Researcher: The target is an NADP-dependent oxidoreductase domain-containing protein from Dermacoccus abyssi: MARLRDYRESGEVGRIGVNVESLEELRRALELTDLGYVQFPLGVADRALSGAREVLADRDVVVTTHATFAGGTVFEPTELNRQLVLLAHELGRANVADLCVAYSLGHPFVDSIAVGTRSNQQMIDDLAYCLNAPLTADEVALVDDRLASVLTS

The starting minibinder is: MIFVSQTVPLPPDTDVEEVVERIIKRVFEKYEDEDDIYYQFVFHRKKDERYIHLYASRDDSKRFER

Structure prediction before any mutation:
Amino acid sequence: MARLRDYRESGEVGRIGVNVESLEELRRALELTDLGYVQFPLGVADRALSGAREVLADRDVVVTTHATFAGGTVFEPTELNRQLVLLAHELGRANVADLCVAYSLGHPFVDSIAVGTRSNQQMIDDLAYCLNAPLTADEVALVDDRLASVLTS
Amino acid sequence: MIFVSQTVPLPPDTDVEEVVERIIKRVFEKYEDEDDIYYQFVFHRKKDERYIHLYASRDDSKRFER
């Protein structure tokens, strides 16, 4: 699901952006000397790039993540959703959507997240969640540990 | 497919409901009877600045985040 957004950093003629889906692809993208931004999935249900911080290091690259809700899978009546409901309560979040947004923004290397909705109310809610305090590093680790046995690769 | 695109600053104490209502009113003024409007935003954060870049489109994809 790598879709290019039609956006660019202002004033950055000659810079490029890429979508990657693995740490290996990220490492290869960072070999480009004119890379200005990178996009990749990151959320409670898609954590292949949660280790991106070490690979990005001090690079001057804008990071945008997507798949915050895994295409809606986090809301399906599954064991994943059950654990996310419990985690949201434990971490003082209003619901699973709130938790998912806070989880993605809990990664300090993330400069922006992409979120999609079909409902006016969902847009209002999700934007409000973006403005809340993100999960701390310890809270991210708690979510990762709790979901380790639930998620399949 | 994208028919609205705009950048919206989010200063401190932003009234989120008011901002979203204003955005949606602008979209509906242009596309009054559309049922399949899909909203996407990219929430950006930097030091002391937060903003969104908003898209509205007629994307029929079932890959909704929600």

Modeller: All structures and binding effects here are computed, not measured.

Researcher: The first variant combines binder mutations Glu17→Asp, Ile37→Leu, Tyr38→Phe and Glu65→Ser. On the target, Glu17 touches Ile124, Ile37 grazes Arg118, Tyr38 lies against Gly116 and Thr117, and Glu65 hydrogen-bonds backbone to backbone with Gly72. Do they weaken binding?

Modeller: No, predicted binding looks unaffected, so the start remains the incumbent. Asp17 and Ser65 lose those contacts, while Phe38 also reaches target Arg118 and binder Asp60 forms a salt bridge with it. Losses and gains may cancel.

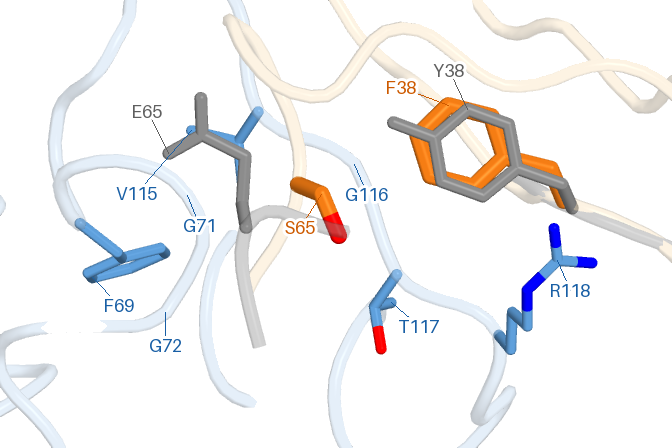
Glu65→Ser and Tyr38→Phe near target Gly72 and Gly116 to Arg118, with old side chains gray, new ones orange and target residues blue. Here and below, any dashes link polar atoms that lie close in one sampled model; the text goes by what most predictions agree on, which may be fewer bonds.

Researcher: Next come Ser5→Arg, Val20→Thr, Tyr39→Leu and Val42→Ile. Ser5 has no steady partner. On the target, helical Val20 touches Met123 and Ile124, while strand residues Tyr39 and Val42 meet Thr117 and Met123, and Ala114, respectively. True or false: this binds less tightly than the incumbent.

Modeller: False; it is predicted to bind more tightly and becomes the incumbent. Leu39 keeps the backbone bond to target Thr117 and adds Asn120, while Thr20 trades target Met123 for Leu127. The fit against the target helix may be closer, but no single mutation can be credited.

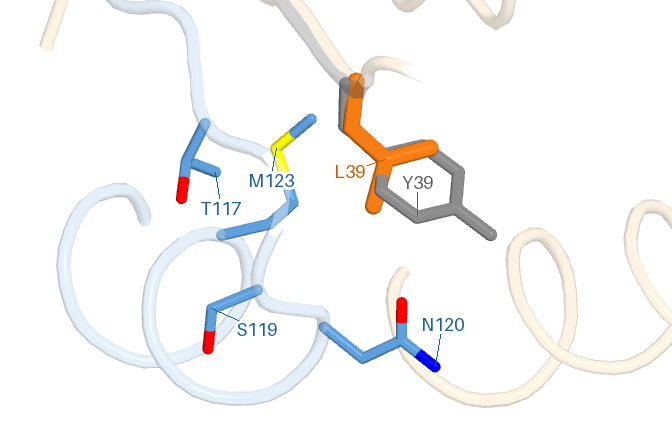
Tyr39→Leu beside target Thr117, Asn120 and Met123.

Researcher: Tyr51→His changes a strand residue with no steady target contact. Is affinity lost or gained?

Modeller: Predicted affinity falls. His51 finds no partner either, but binder Val16 and Glu17 lose contacts with the target helix, suggesting an indirect effect through the binder's fold.

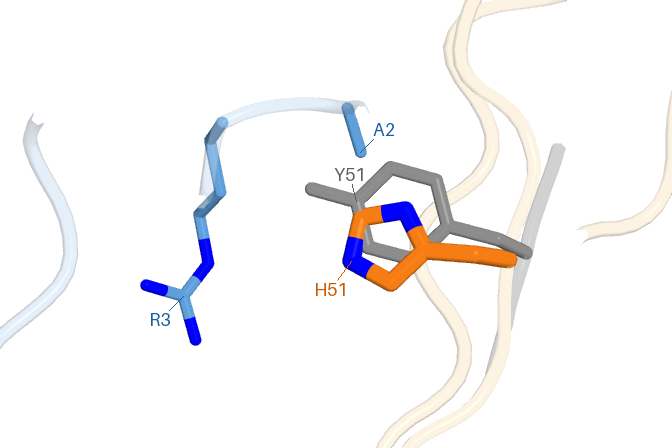
Tyr51→His with target Ala2 and Arg3.

Researcher: Consider Leu10→Val, Phe41→Val, Phe43→Met and Arg63→Tyr. Leu10 and Arg63 only skim the target. The phenylalanines pair with target Val115 and Ile113 through the backbone, and their rings cover a patch including Leu105, Leu127 and Cys130. Does this weaken binding?

Modeller: Yes, predicted binding drops sharply, and no reliable complex emerges. Removing both rings plausibly leaves that hydrophobic patch underfilled, though the mutations cannot be separated.

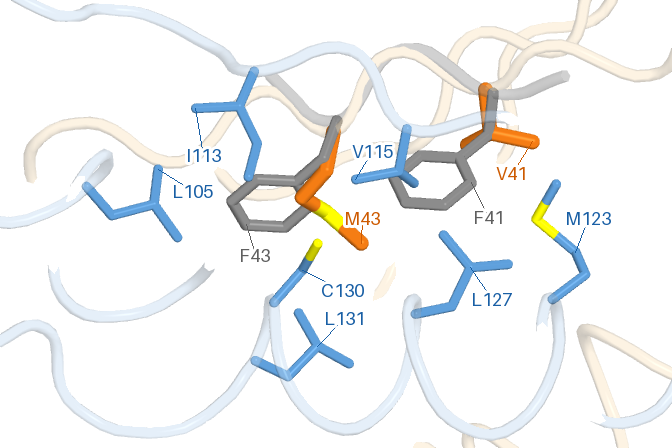
Phe41→Val and Phe43→Met among target Leu105, Val115, Leu127 and Cys130.

Researcher: Phe64→Tyr alters a loop residue resting on target His66 and Ala114. True or false: the variant binds less tightly.

Modeller: False; predicted binding is tighter, and this becomes the incumbent. Tyr64 keeps both contacts and hydrogen-bonds to target Gln39. The added hydroxyl probably supplies a polar anchor without sacrificing the ring's packing.

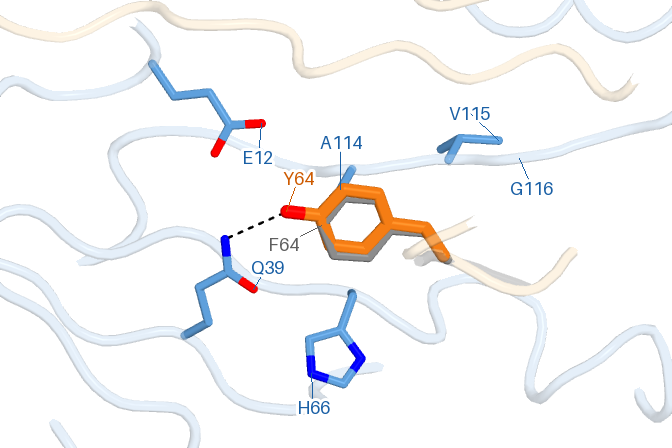
Phe64→Tyr with target Gln39, His66 and Ala114.

Researcher: Take Leu39→Gly, Phe43→Tyr, Arg45→Glu and Arg50→Ala. On the target, Leu39 touches Asn120 and Met123, Phe43 covers Leu105, Cys130 and Leu131, Arg45 hydrogen-bonds to the backbone of Leu105, His107 and Val110, and Arg50 touches Leu131. Does affinity fall or rise?

Modeller: It falls steeply in the prediction. Backbone pairing survives, but Gly39 and Ala50 lose their packing, and Tyr43 leaves target Leu105. Glu45 cannot donate hydrogen bonds to backbone carbonyls as arginine does. Any of these could contribute.

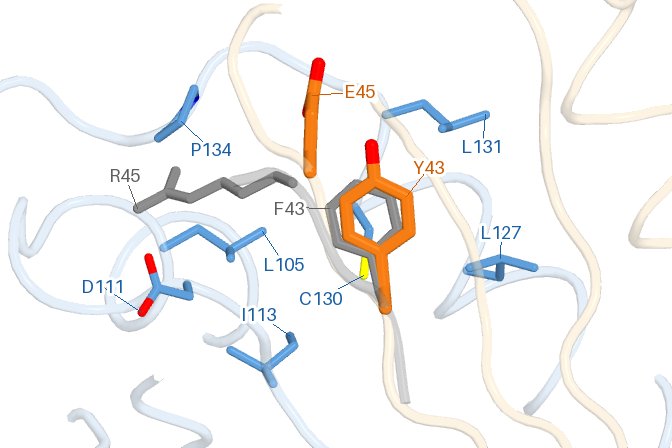
Phe43→Tyr and Arg45→Glu near target Leu105, Asp111 and Cys130.

Researcher: Now Leu10→Arg, Ile24→Leu, Tyr38→Phe and Arg50→Lys. Leu10 has no steady partner. On the target, Ile24 touches Asn120, Met123 and Ile124, Tyr38 hydrogen-bonds to the Thr117 backbone, and Arg50 meets Leu131. Do these weaken binding?

Modeller: Yes, greatly, according to the prediction. Leu24 keeps its partners and Arg10 grazes target Leu131, but Phe38 loses the hydrogen bond and Lys50 its contact. Phe38 was tolerated in the first variant, so the cause may lie among the others.

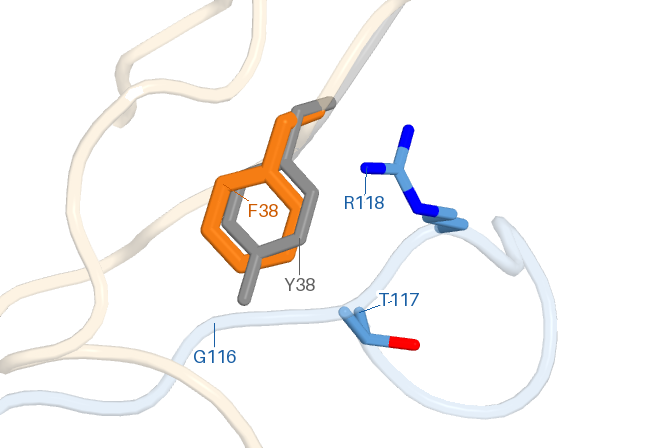
Tyr38→Phe against target Gly116, Thr117 and Arg118.

Researcher: Asp36→Val replaces a loop residue that forms a salt bridge with target Arg118. True or false: the variant binds less tightly.

Modeller: True, it is predicted to bind far less tightly. Val36 makes no steady contact. This isolated mutation suggests that a negative charge opposite that arginine matters.

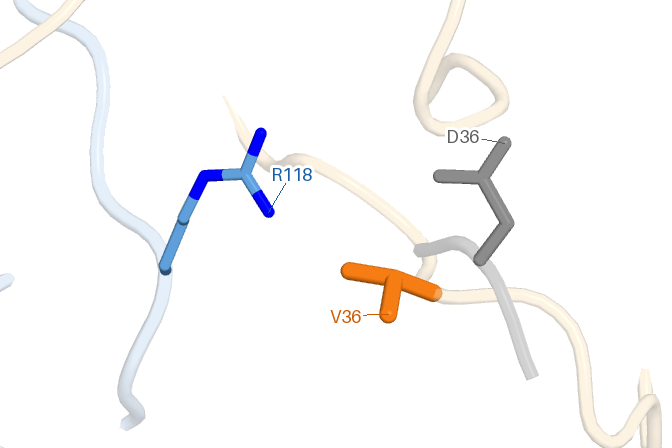
Asp36→Val near target Arg118.

Researcher: With Arg50→Leu alone, in the loop touching target Leu131, is affinity lost or gained?

Modeller: The predicted loss is large. Leu50 only brushes that leucine, despite being hydrophobic. Alanine and lysine also lost the contact, so arginine's reach and flat end may suit this site.

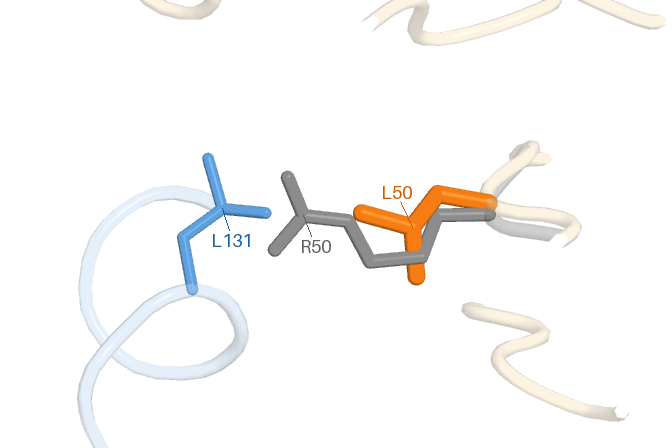
Arg50→Leu beside target Leu131.

Researcher: Gln40, on the pairing strand, lies against target Gly116. Does Gln40→Ala weaken binding?

Modeller: Yes, predicted binding is much weaker. Ala40 makes only glancing contacts. Glycine offers no side chain, so the binder may need a longer one to fill the space.

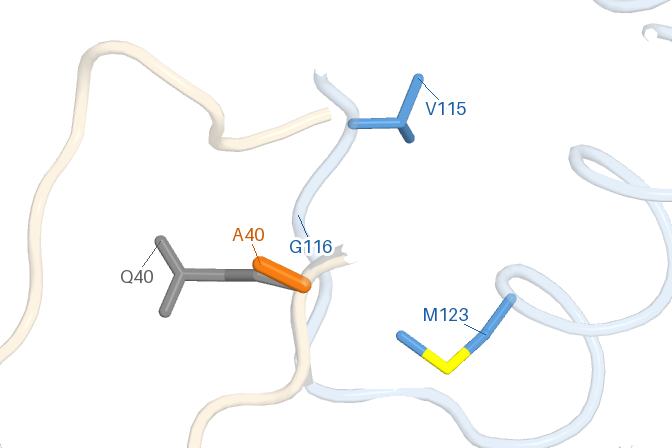
Gln40→Ala with target Val115, Gly116 and Met123.

Researcher: Next are Glu17→Lys, Ile42→Leu, Lys46→Arg and Ile52→Gln. On the target, Glu17 touches Ile124 and Ala128 near Asp125, Ile42 meets Ala114, Lys46 forms a salt bridge with Asp111, and Ile52 touches Leu127. True or false: this binds less tightly.

Modeller: True, far less tightly in the prediction, with no dependable placement. Lys17 should relieve repulsion from target Asp125, but polar Gln52 may suit target Leu127 poorly, and leucine favors strands less than isoleucine. The cause remains unresolved.

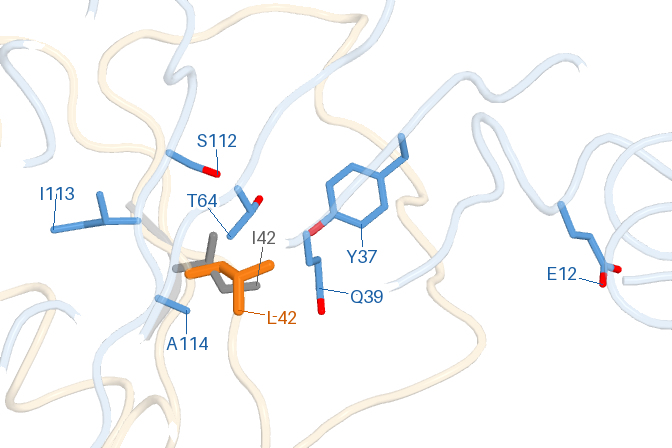
Ile42→Leu near target Thr64, Ser112 and Ala114.

Researcher: Loop residue Ile37 just grazes target Arg118. Does Ile37→Asp lose or gain affinity?

Modeller: It loses a great deal of predicted affinity. Asp37 still only grazes the arginine and forms no salt bridge, while binder Tyr38 loses its hydrogen bond to target Thr117.

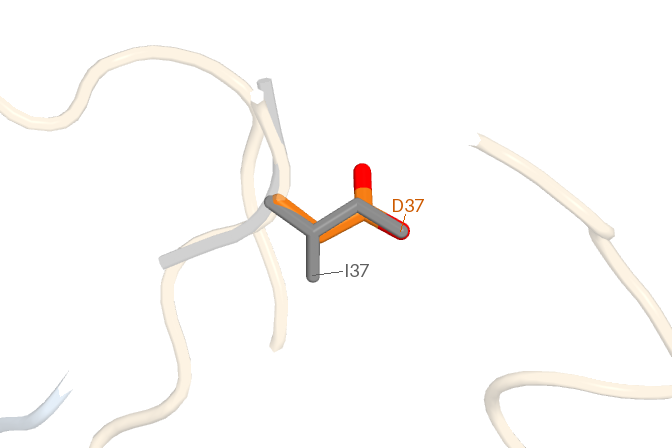
Ile37→Asp, with no target residue close enough to be drawn.

Researcher: Does Ile37→Ser, an uncharged replacement for that same lightly touching residue, weaken binding?

Modeller: Yes, the predicted drop is again large, and binder Tyr38 loses the same bond. Direct contacts explain little. Since leucine was tolerated in the first variant, hydrophobic bulk here may support the start of the binder's pairing strand.

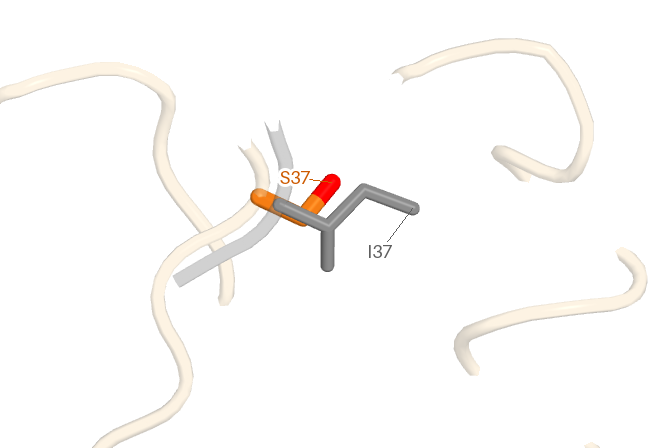
Ile37→Ser, with no target residue near enough to show.

Researcher: Consider Glu21→Gln, Tyr38→Arg, Phe43→Arg and His44→Gln. On the target, Glu21 touches Ile124, Tyr38 spans Gly116 to Arg118, Phe43 covers Leu105, Cys130 and Leu131, and His44 meets Ser112. True or false: this binds less tightly.

Modeller: True; predicted binding is far weaker, and the binding mode is uncertain. Arg38 could repel target Arg118, and Arg43 would bring charge into a hydrophobic patch, but neither is isolated here.

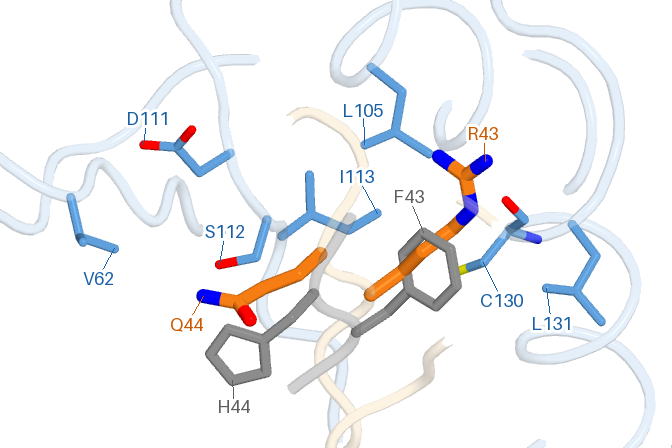
Phe43→Arg and His44→Gln near target Leu105, Ser112 and Cys130.

Researcher: Now Phe28→Leu, Leu39→Asn, Arg63→Lys and Tyr64→Lys. On the target, Phe28 and Leu39 touch Asn120, Arg63 forms a salt bridge with Glu12, and Tyr64 bonds to Gln39. Is affinity lost or gained?

Modeller: Much is lost in the prediction. Asn39 gains a hydrogen bond to target Asn120, but Leu28 hardly reaches it, Lys63 drops the salt bridge, and Lys64 abandons the tyrosine's site. That last loss probably contributes, given the earlier effect of Phe64→Tyr.

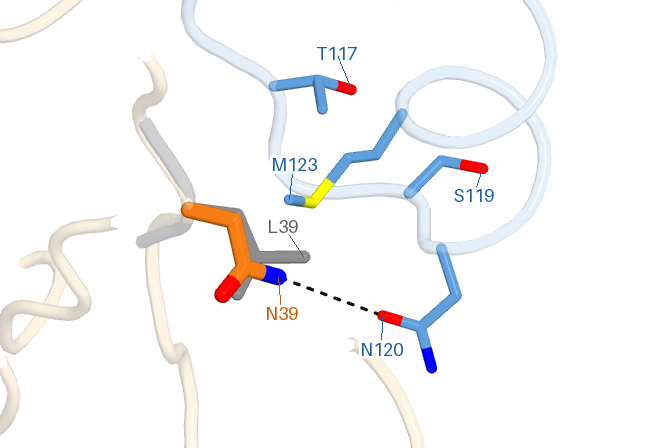
Leu39→Asn beside target Thr117, Asn120 and Met123.

Researcher: Take Ile37→Leu, Leu39→Pro, Phe41→Leu and Arg66→Ile. On the target, Ile37 skims Arg118, Leu39 touches Asn120 and Met123, Phe41 spans Val115, Met123, Asp126, Leu127 and Cys130, and Arg66 bonds to Gln122 and Asp126. Do they weaken binding?

Modeller: Yes, predicted binding is far weaker. Leu41 keeps packing only with target Asp126 and Leu127, and Ile66 loses the hydrogen bond and salt bridge. Pro39 may also strain the strand, although its backbone contact persists.

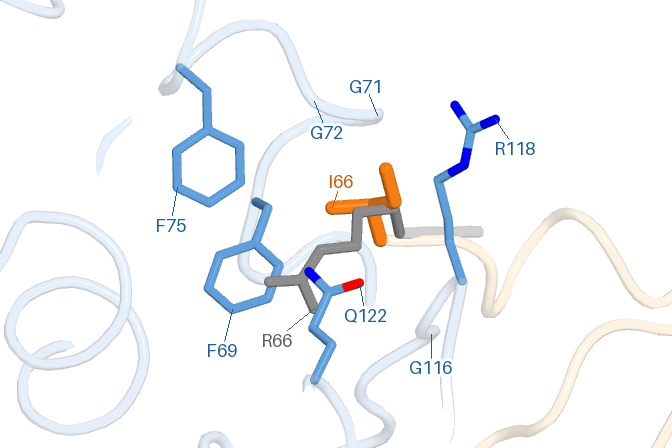
Arg66→Ile near target Phe69, Gly72, Arg118 and Gln122.

Researcher: Phe43→Arg alone replaces the ring over target Leu105, Cys130 and Leu131. True or false: it binds less tightly.

Modeller: True, predicted binding falls sharply, and no trustworthy complex forms. This mutation is sufficient by itself, probably because burying a charge in that patch is costly.

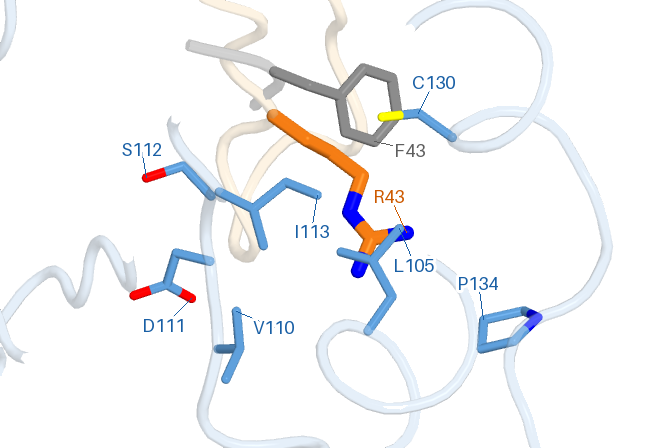
Phe43→Arg laid onto the incumbent's pose, near target Leu105, Ile113 and Cys130.

Researcher: Leu54→Met changes a strand residue touching target Met123. Does affinity fall or rise?

Modeller: Predicted affinity falls a long way. Met54 makes no steady contact, and neighboring binder His53 loses its hydrogen bond to target Glu12. Branched leucine may hold this region more firmly than flexible methionine.

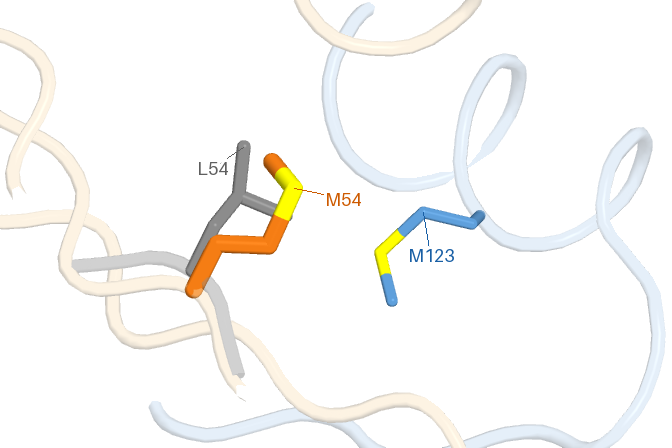
Leu54→Met beside target Met123.

Researcher: Which design is best overall?

Modeller: The incumbent carrying Ser5→Arg, Val20→Thr, Tyr39→Leu, Val42→Ile and Phe64→Tyr, which is predicted to bind far better than the start: MIFVRQTVPLPPDTDVEEVTERIIKRVFEKYEDEDDIYLQFIFHRKKDERYIHLYASRDDSKRYER

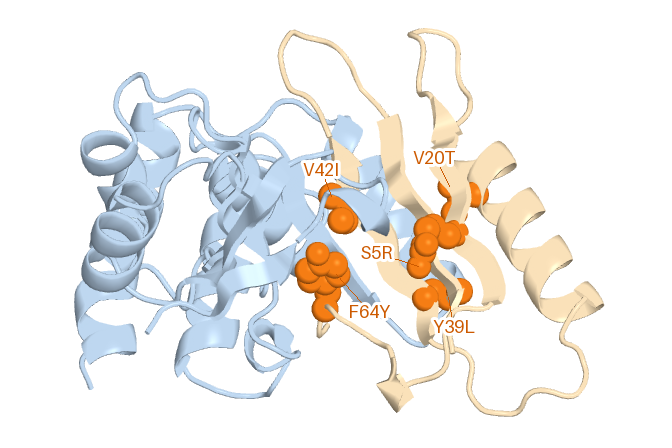
The final complex, with the target pale blue, the binder pale orange and side chains that differ from the start as orange spheres.

Researcher: What does this target want from a binder?

Modeller: The predictions favor a strand whose backbone, at binder positions 39, 41 and 43, pairs with target Thr117, Val115 and Ile113. Binder Phe41 and Phe43 cover the adjacent hydrophobic surface, while Ile24, Leu39, Ile52 and Leu54 meet the target helix around Met123 and Leu127.

Around that core, they favor matched polar groups: binder Tyr64 for target Gln39, and binder Asp36 for target Arg118. Binder Arg45 against the target's backbone and Arg66 against target Asp126 also look useful, though neither was changed alone.

They disfavor charge at binder position 43, small polar residues at 37, shortening Gln40 or Arg50, and methionine at 54. Even binder residues with little target contact, such as Ile37 and Tyr51, can matter to predicted binding.